# Fitting a minibinder to the small subunit of exodeoxyribonuclease 7

The helices of the exodeoxyribonuclease 7 small subunit posed a mixed chemical problem: leucines, valines and a tryptophan lay among arginines and glutamates. A binder had to cover the nonpolar surface while accommodating both kinds of charge.

Target sequence: MTDQNQETAQDQVAGEPEIGYEQARDELVEVVRRLESGGTSLAETMTLWERGEKLAAICQTWLDGARRRIEDARAASENINDNTDRQA

The starting minibinder, 89 residues long, met the target mainly through helices 1 and 4: SNVSPKLARILIIIQVALEDKGKYDLAEKALEIASGDVENPEEVLEELIEALGDKEERFYNFFKDDAEDDPDVKKLIEIFEKVLKKQKQ

Here is the predicted structure of the unmutated complex.
Amino acid sequence: MTDQNQETAQDQVAGEPEIGYEQARDELVEVVRRLESGGTSLAETMTLWERGEKLAAICQTWLDGARRRIEDARAASENINDNTDRQA
Amino acid sequence: SNVSPKLARILIIIQVALEDKGKYDLAEKALEIASGDVENPEEVLEELIEALGDKEERFYNFFKDDAEDDPDVKKLIEIFEKVLKKQKQ
């Protein structure tokens, strides 16, 4: 068994979440509803909590990526406006 | 960032709970704190927790283990305890 040579077969790379923000949020809504209901056993509660944390981490990754892209675009705009000699 | 990753994840969970309760303004504030753009979040955090209603004990139990190594989460847990005492005493 060899390593994957197909880079195009998976558009998901390390560091990018496996599902999108809205899907993760929607699944998190369902997890939270069940955790709030109080009808779950201790074991089910622990399983739901683990899933909720994973879903929240996915949401966080998308939000952090979006914030980073906005900050990069703002910084690029300010460089153009200032026209500093930092350009090569 | 201004906010630890653990606190940010907890706030996303709280945001989802608040949206499900129809408390959209507070849910948006939870995301603003999670993004690290709020300087003094403690008063807003108390409002968020109070808006969870009588269910905050379940959230408290889920989050309290994360407080042991995270001062931001520890502050949130203390606010949970304050709200729980006011509503259930």

All structures and binding outcomes here were computed, not measured. Each variant was compared with the template, the best design up to that point, and its substitutions were carried forward only if it became the new template.

## The main contacts of helices 1 and 4

The variant with phenylalanine in place of Arg9 and leucine in place of Ile12 was predicted to bind far less avidly than the template. Arg9 had rested on the target's Ala56 and Ala57, and Ile12 on its Ala56, Cys59, Gln60 and Leu63. The variant could not be placed reliably, leaving the cause unresolved.

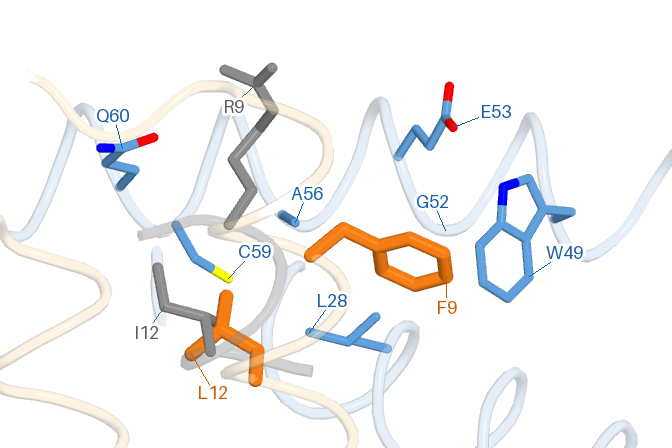
Phenylalanine at 9 and leucine at 12 near target Ala56, Cys59 and Gln60, with old side chains gray, new ones orange and target residues blue. Here and below, any dashes link polar atoms that lie close in one sampled model; the description keeps to bonds found in a majority of the models.

With valine in place of Ile12, predicted affinity fell below the template's. Valine, one carbon shorter, kept the target's Ala56 and Cys59 but lost Gln60 and Leu63, suggesting that isoleucine's reach mattered.

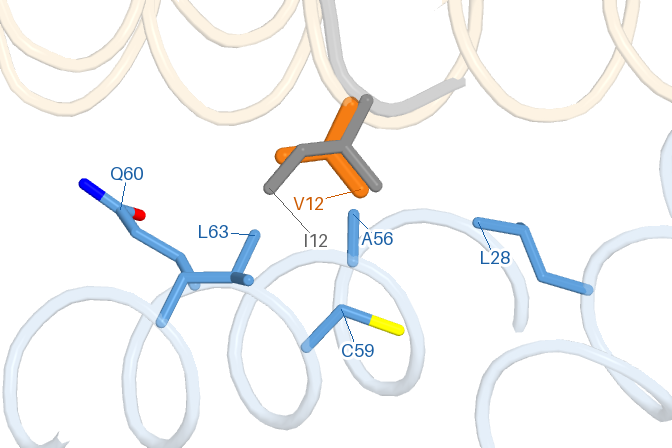
Valine in place of Ile12, with target Ala56, Cys59, Gln60 and Leu63.

Arginine in place of Asp20, together with leucine in place of Phe62, strengthened the modelled interaction, and this variant became the template. Asp20 had paired with the target's Arg33 but sat near its like-charged Glu36. Arginine formed a salt bridge with Glu36, which binder Lys21 gave up, and lay along target Val29, Val32 and Arg33. On helix 4, Leu62 kept target Leu35 and Trp49 but lost Thr45. Relief of repulsion may have helped, though neither substitution was tested alone.

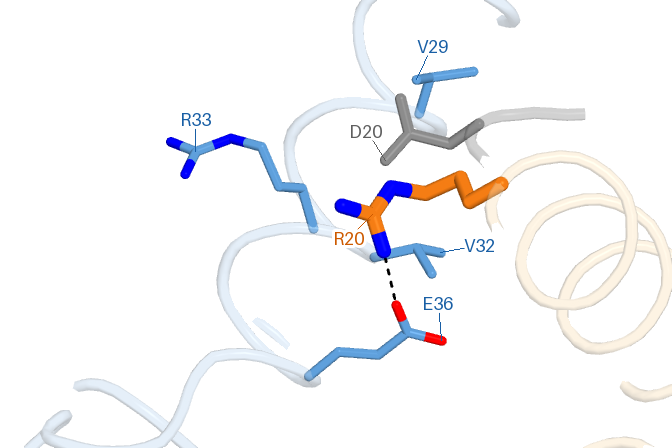
Arginine in place of Asp20, with target Val29, Val32, Arg33 and Glu36.

Phenylalanine in place of Ile13 pushed predicted binding sharply downward. Isoleucine had touched the target's Trp49 and Ala56; the ring also reached Leu28, Val31, Val32, Leu35 and Gly52. More contact need not mean a better fit, and the ring may have crowded this hydrophobic patch.

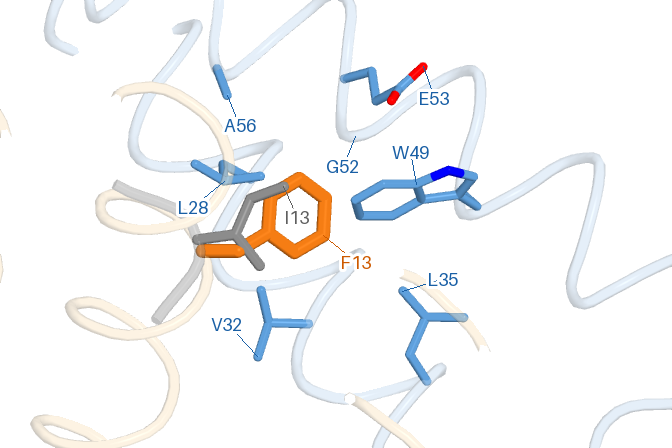
Phenylalanine in place of Ile13, with target Leu28, Leu35, Trp49 and Ala56.

The variant with alanine in place of Leu62 was expected to bind less avidly than the template. It retained the target's Trp49 but no longer reached Leu35, probably leaving nonpolar surface uncovered.

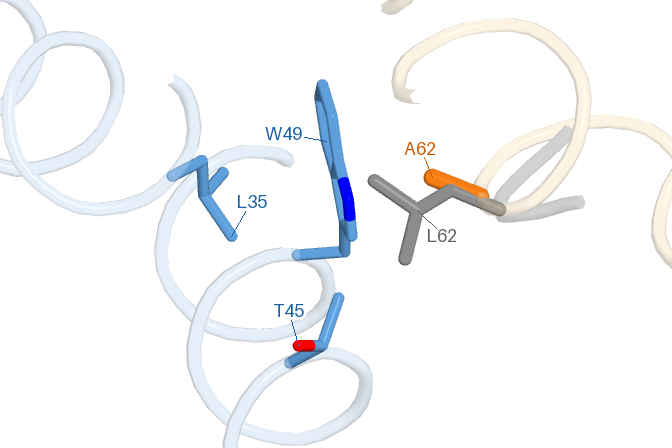
Alanine in place of Leu62, with target Leu35, Thr45 and Trp49.

With methionine in place of Arg20 and glycine in place of Phe63, computed affinity stood below the template's. Methionine lost target Val29 and the salt bridge to Glu36, which binder Lys21 reclaimed. Glycine all but abandoned target Trp49, and it also tends to destabilize helices. Either substitution could have been responsible.

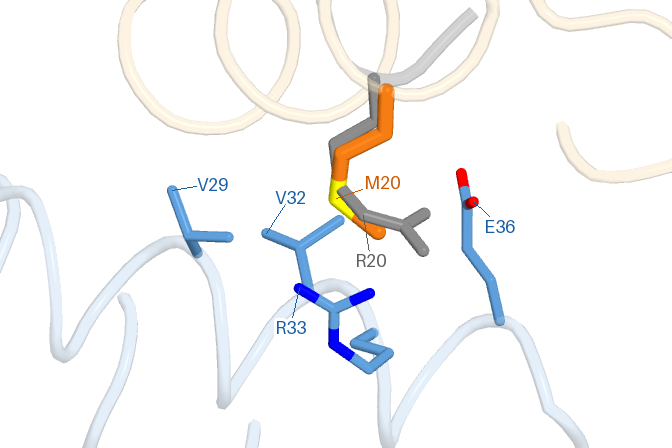
Methionine in place of Arg20, with target Val29, Val32, Arg33 and Glu36.

Lysine in place of Arg9, with leucine in place of Phe63, preserved the predicted interaction, and the template stayed. Lysine still lay on the target's Ala56 and Ala57, and leucine on its Trp49. Each retained its predecessor's character, one long and positive, the other hydrophobic, which may explain the tolerance.

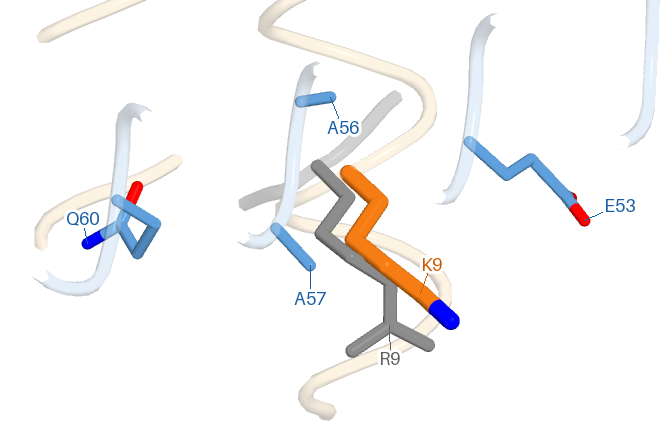
Lysine in place of Arg9, with target Glu53, Ala56 and Ala57.

## Around the target's Arg25 and Glu36

Serine in place of Gln15 pushed predicted binding upward, and this variant became the template. Both side chains hydrogen-bonded to the target's Arg25, but new contacts appeared elsewhere: binder Ala8 met target Gln60, Ile12 met Leu63, and Ile13 met Leu28. The shorter side chain perhaps let helix 1 settle more snugly.

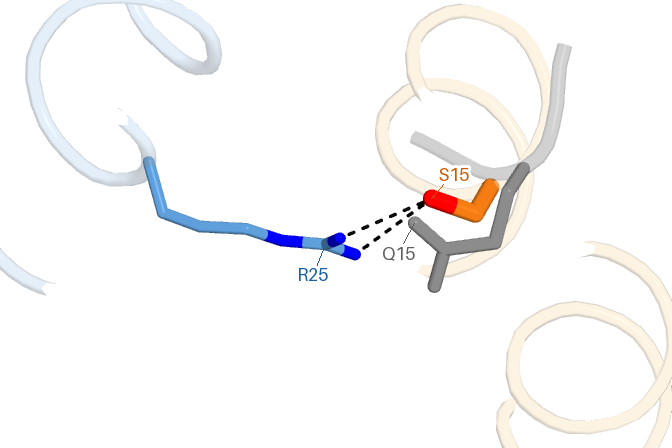
Serine in place of Gln15, with target Arg25.

The variant with lysine in place of Arg58 was expected to bind about as well as the template, which was retained. Lysine kept the hydrogen bond to the backbone of target Leu35 and added contact with Glu36. Either positive side chain could apparently serve as the donor.

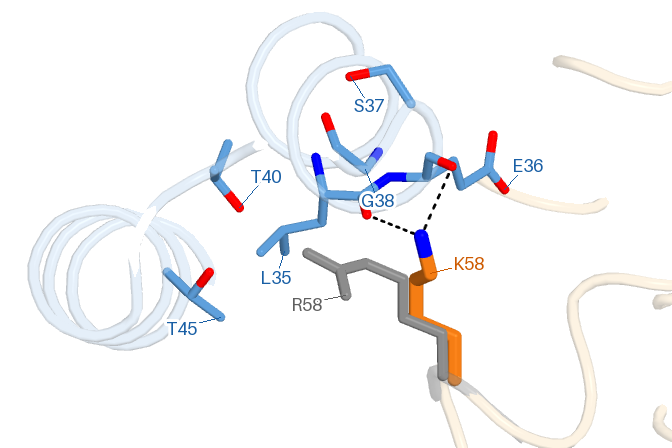
Lysine in place of Arg58, with target Leu35 and Glu36.

With isoleucine in place of Ala17, predicted affinity stood level with the unchanged template's. Both residues only grazed the target's Val32 and Glu36, so the added bulk found little to cover, although binder Phe59 picked up target Leu35.

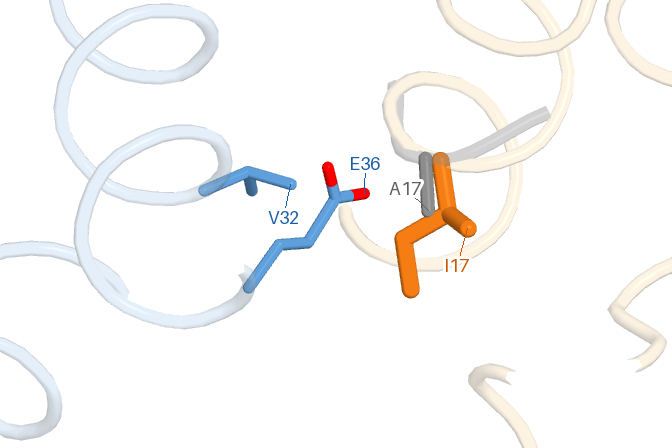
Isoleucine in place of Ala17, with target Val32 and Glu36.

Glutamate in place of both Ser15 and Asp66 preserved the modelled interaction without displacing the template. Glu15 turned the hydrogen bond with target Arg25 into a salt bridge, while Glu66 touched and hydrogen-bonded to target Trp49. However, Glu66 remained near the target's like-charged Glu53, and binder Ile13 lost target Leu28. Gains and costs may have cancelled.

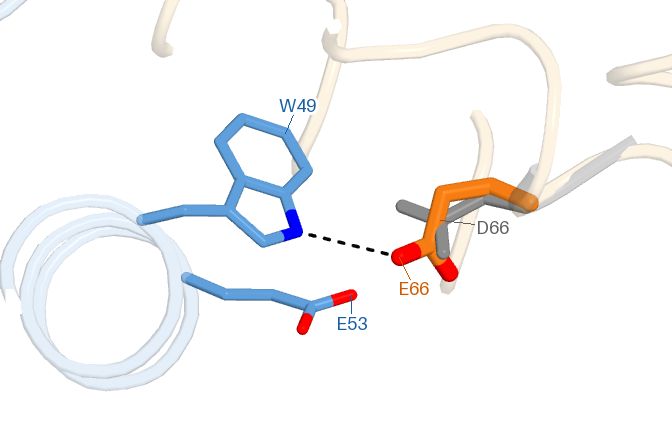
Glutamate in place of Asp66, with target Trp49 and Glu53.

Glutamine in place of Phe59 drove predicted binding far downward. The ring had lain against the target's Glu36; glutamine hydrogen-bonded to it instead, and binder Lys55 lost its bond to the Glu36 backbone. The new polar contact was apparently a poor exchange for a broad nonpolar face.

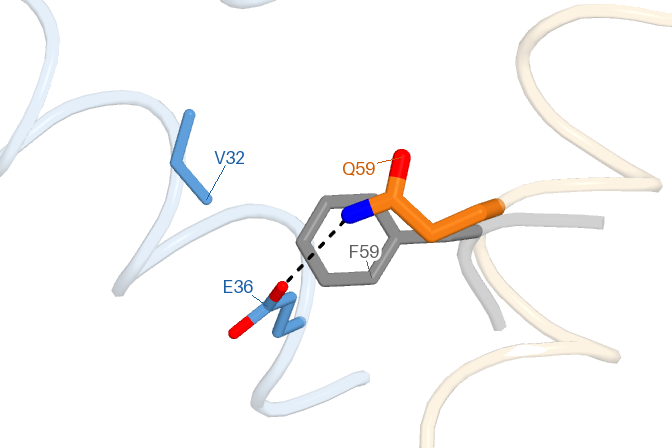
Glutamine in place of Phe59, with target Val32 and Glu36.

## Along helix 1 and neighboring helix 2

The variant with glutamine in place of Val16 was predicted to bind far less avidly than the template. Valine had nestled among the target's Arg25, Leu28, Val29 and Val32, whereas glutamine kept only Val32. Binder Ser15 also lost its bond to Arg25, and Ile12 its contact with target Leu63. A polar amide probably suited this greasy patch poorly.

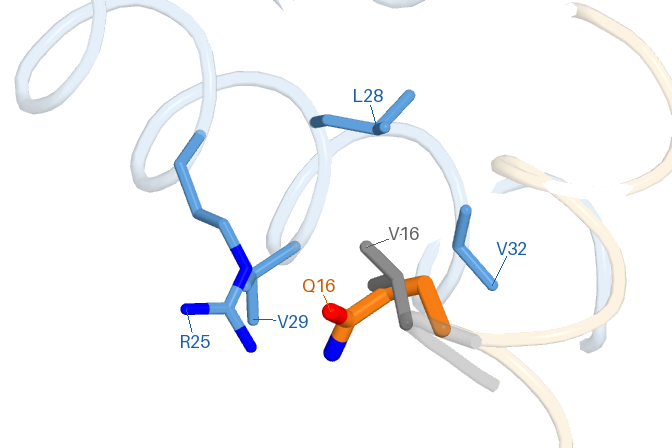
Glutamine in place of Val16, with target Arg25, Leu28, Val29 and Val32.

With phenylalanine in place of Leu31, on helix 2, computed affinity fell far below the template's. Leucine had only brushed the target's Tyr21, Arg25 and Leu63, while the ring packed against Tyr21 and Leu63. These contacts did not explain the loss.

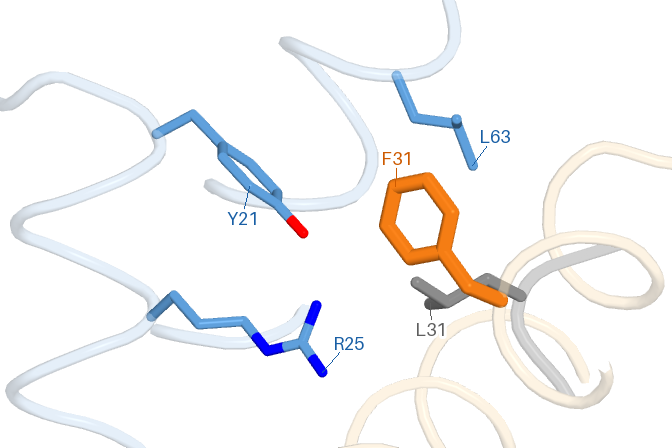
Phenylalanine in place of Leu31, with target Tyr21, Arg25 and Leu63.

Leucine in place of Arg9 greatly weakened the predicted interaction. It still touched the target's Ala56 and Ala57, though binder Leu62 lost target Trp49. Since lysine had been tolerated in a paired substitution, this position probably favored a positive charge, perhaps because target Glu53 lay nearby.

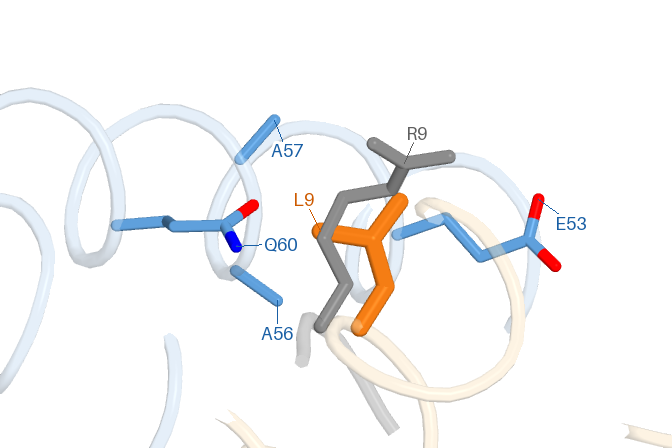
Leucine in place of Arg9, with target Glu53, Ala56 and Ala57.

Tyrosine in place of Ser15 pushed modelled binding steeply downward. The hydrogen bond to target Arg25 disappeared, the ring made only glancing contact with target Tyr21 and Arg25, and binder Ile13 lost target Leu28. Serine, glutamine and glutamate had all engaged Arg25, which the rigid ring was perhaps too bulky to do.

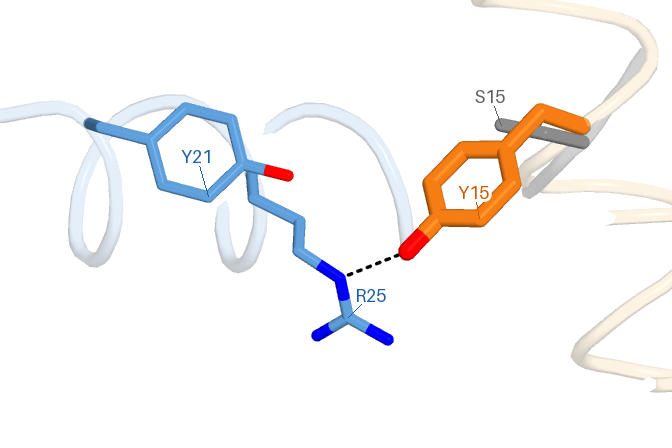
Tyrosine in place of Ser15, with target Tyr21 and Arg25.

## The ends of the contact helices

The variant with leucine in place of Pro5 was expected to bind less avidly than the template. Both residues scarcely reached the target's Gln60, so contacts offered no explanation. Proline often suits the first turn of a helix and may have helped shape helix 1.

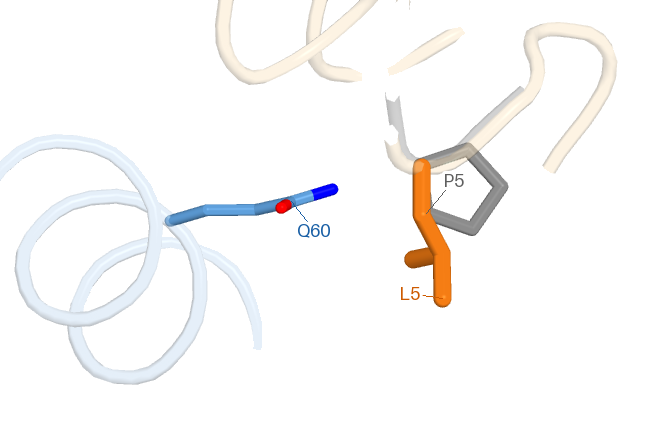
Leucine in place of Pro5, with target Gln60.

With phenylalanine in place of Asp66, predicted affinity rose above the template's, and the substitution was kept. Aspartate had sat near the target's like-charged Glu53; the ring instead covered its Thr45, Met46 and Trp49. Binder Ile10 gained target Trp49 and Phe59 gained Val32, while Ala8 lost Gln60 and Ile13 lost Leu28 and Ala56. Removing the charge and burying nonpolar surface probably both helped, consistent with the lack of gain in the variant carrying glutamate here.

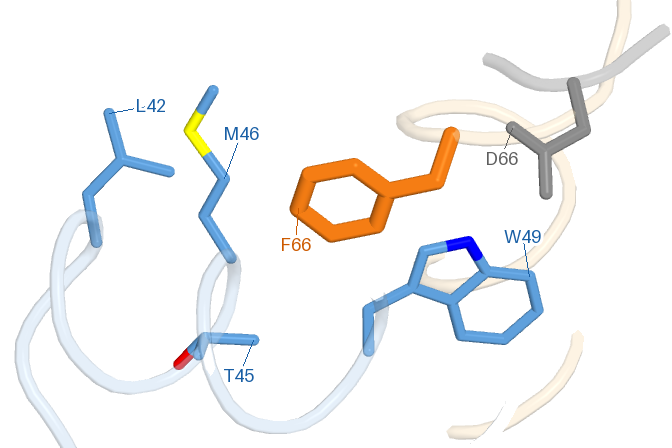
Phenylalanine in place of Asp66, with the old binder overlaid on the new pose beside target Thr45, Met46 and Trp49.

## What the target wanted

The best design carried serine in place of Gln15, arginine in place of Asp20, leucine in place of Phe62 and phenylalanine in place of Asp66. It had a confidently modelled interface and was predicted to bind far more avidly than the starting design.

Final sequence: SNVSPKLARILIIISVALERKGKYDLAEKALEIASGDVENPEEVLEELIEALGDKEERFYNLFKDFAEDDPDVKKLIEIFEKVLKKQKQ

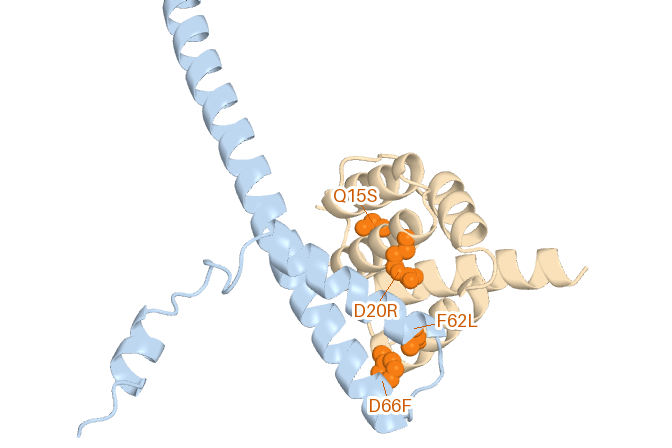
The whole final complex, with the target pale blue, the binder pale orange and side chains that differ from the start as orange spheres.

The predictions favored a hydrophobic center with closely fitted side chains. On helix 1, that meant binder Ile12 against target Ala56 and Cys59, Ile13 against Trp49, and Val16 among Leu28, Val29 and Val32. On helix 4, it meant binder Phe59 against target Val32 and Glu36, Leu62 against Leu35, a sizeable hydrophobe at 63 against Trp49, and Phe66 over Thr45, Met46 and Trp49.

Around that center, they favored a positive residue at binder position 9, where arginine paired with target Glu53 in the final model, and a small hydrogen-bonding residue at 15 for target Arg25. Arginine or lysine at 58 served the backbone of target Leu35. Arginine at 20 suited target Glu36, though that evidence came only from paired substitutions.

They disfavored aromatic rings at binder positions 13, 15 and 31, glutamine at 16 or 59, shortening Ile12 or Leu62, leucine at 5 or 9, and probably negative charge close to the target's Glu36 or Glu53.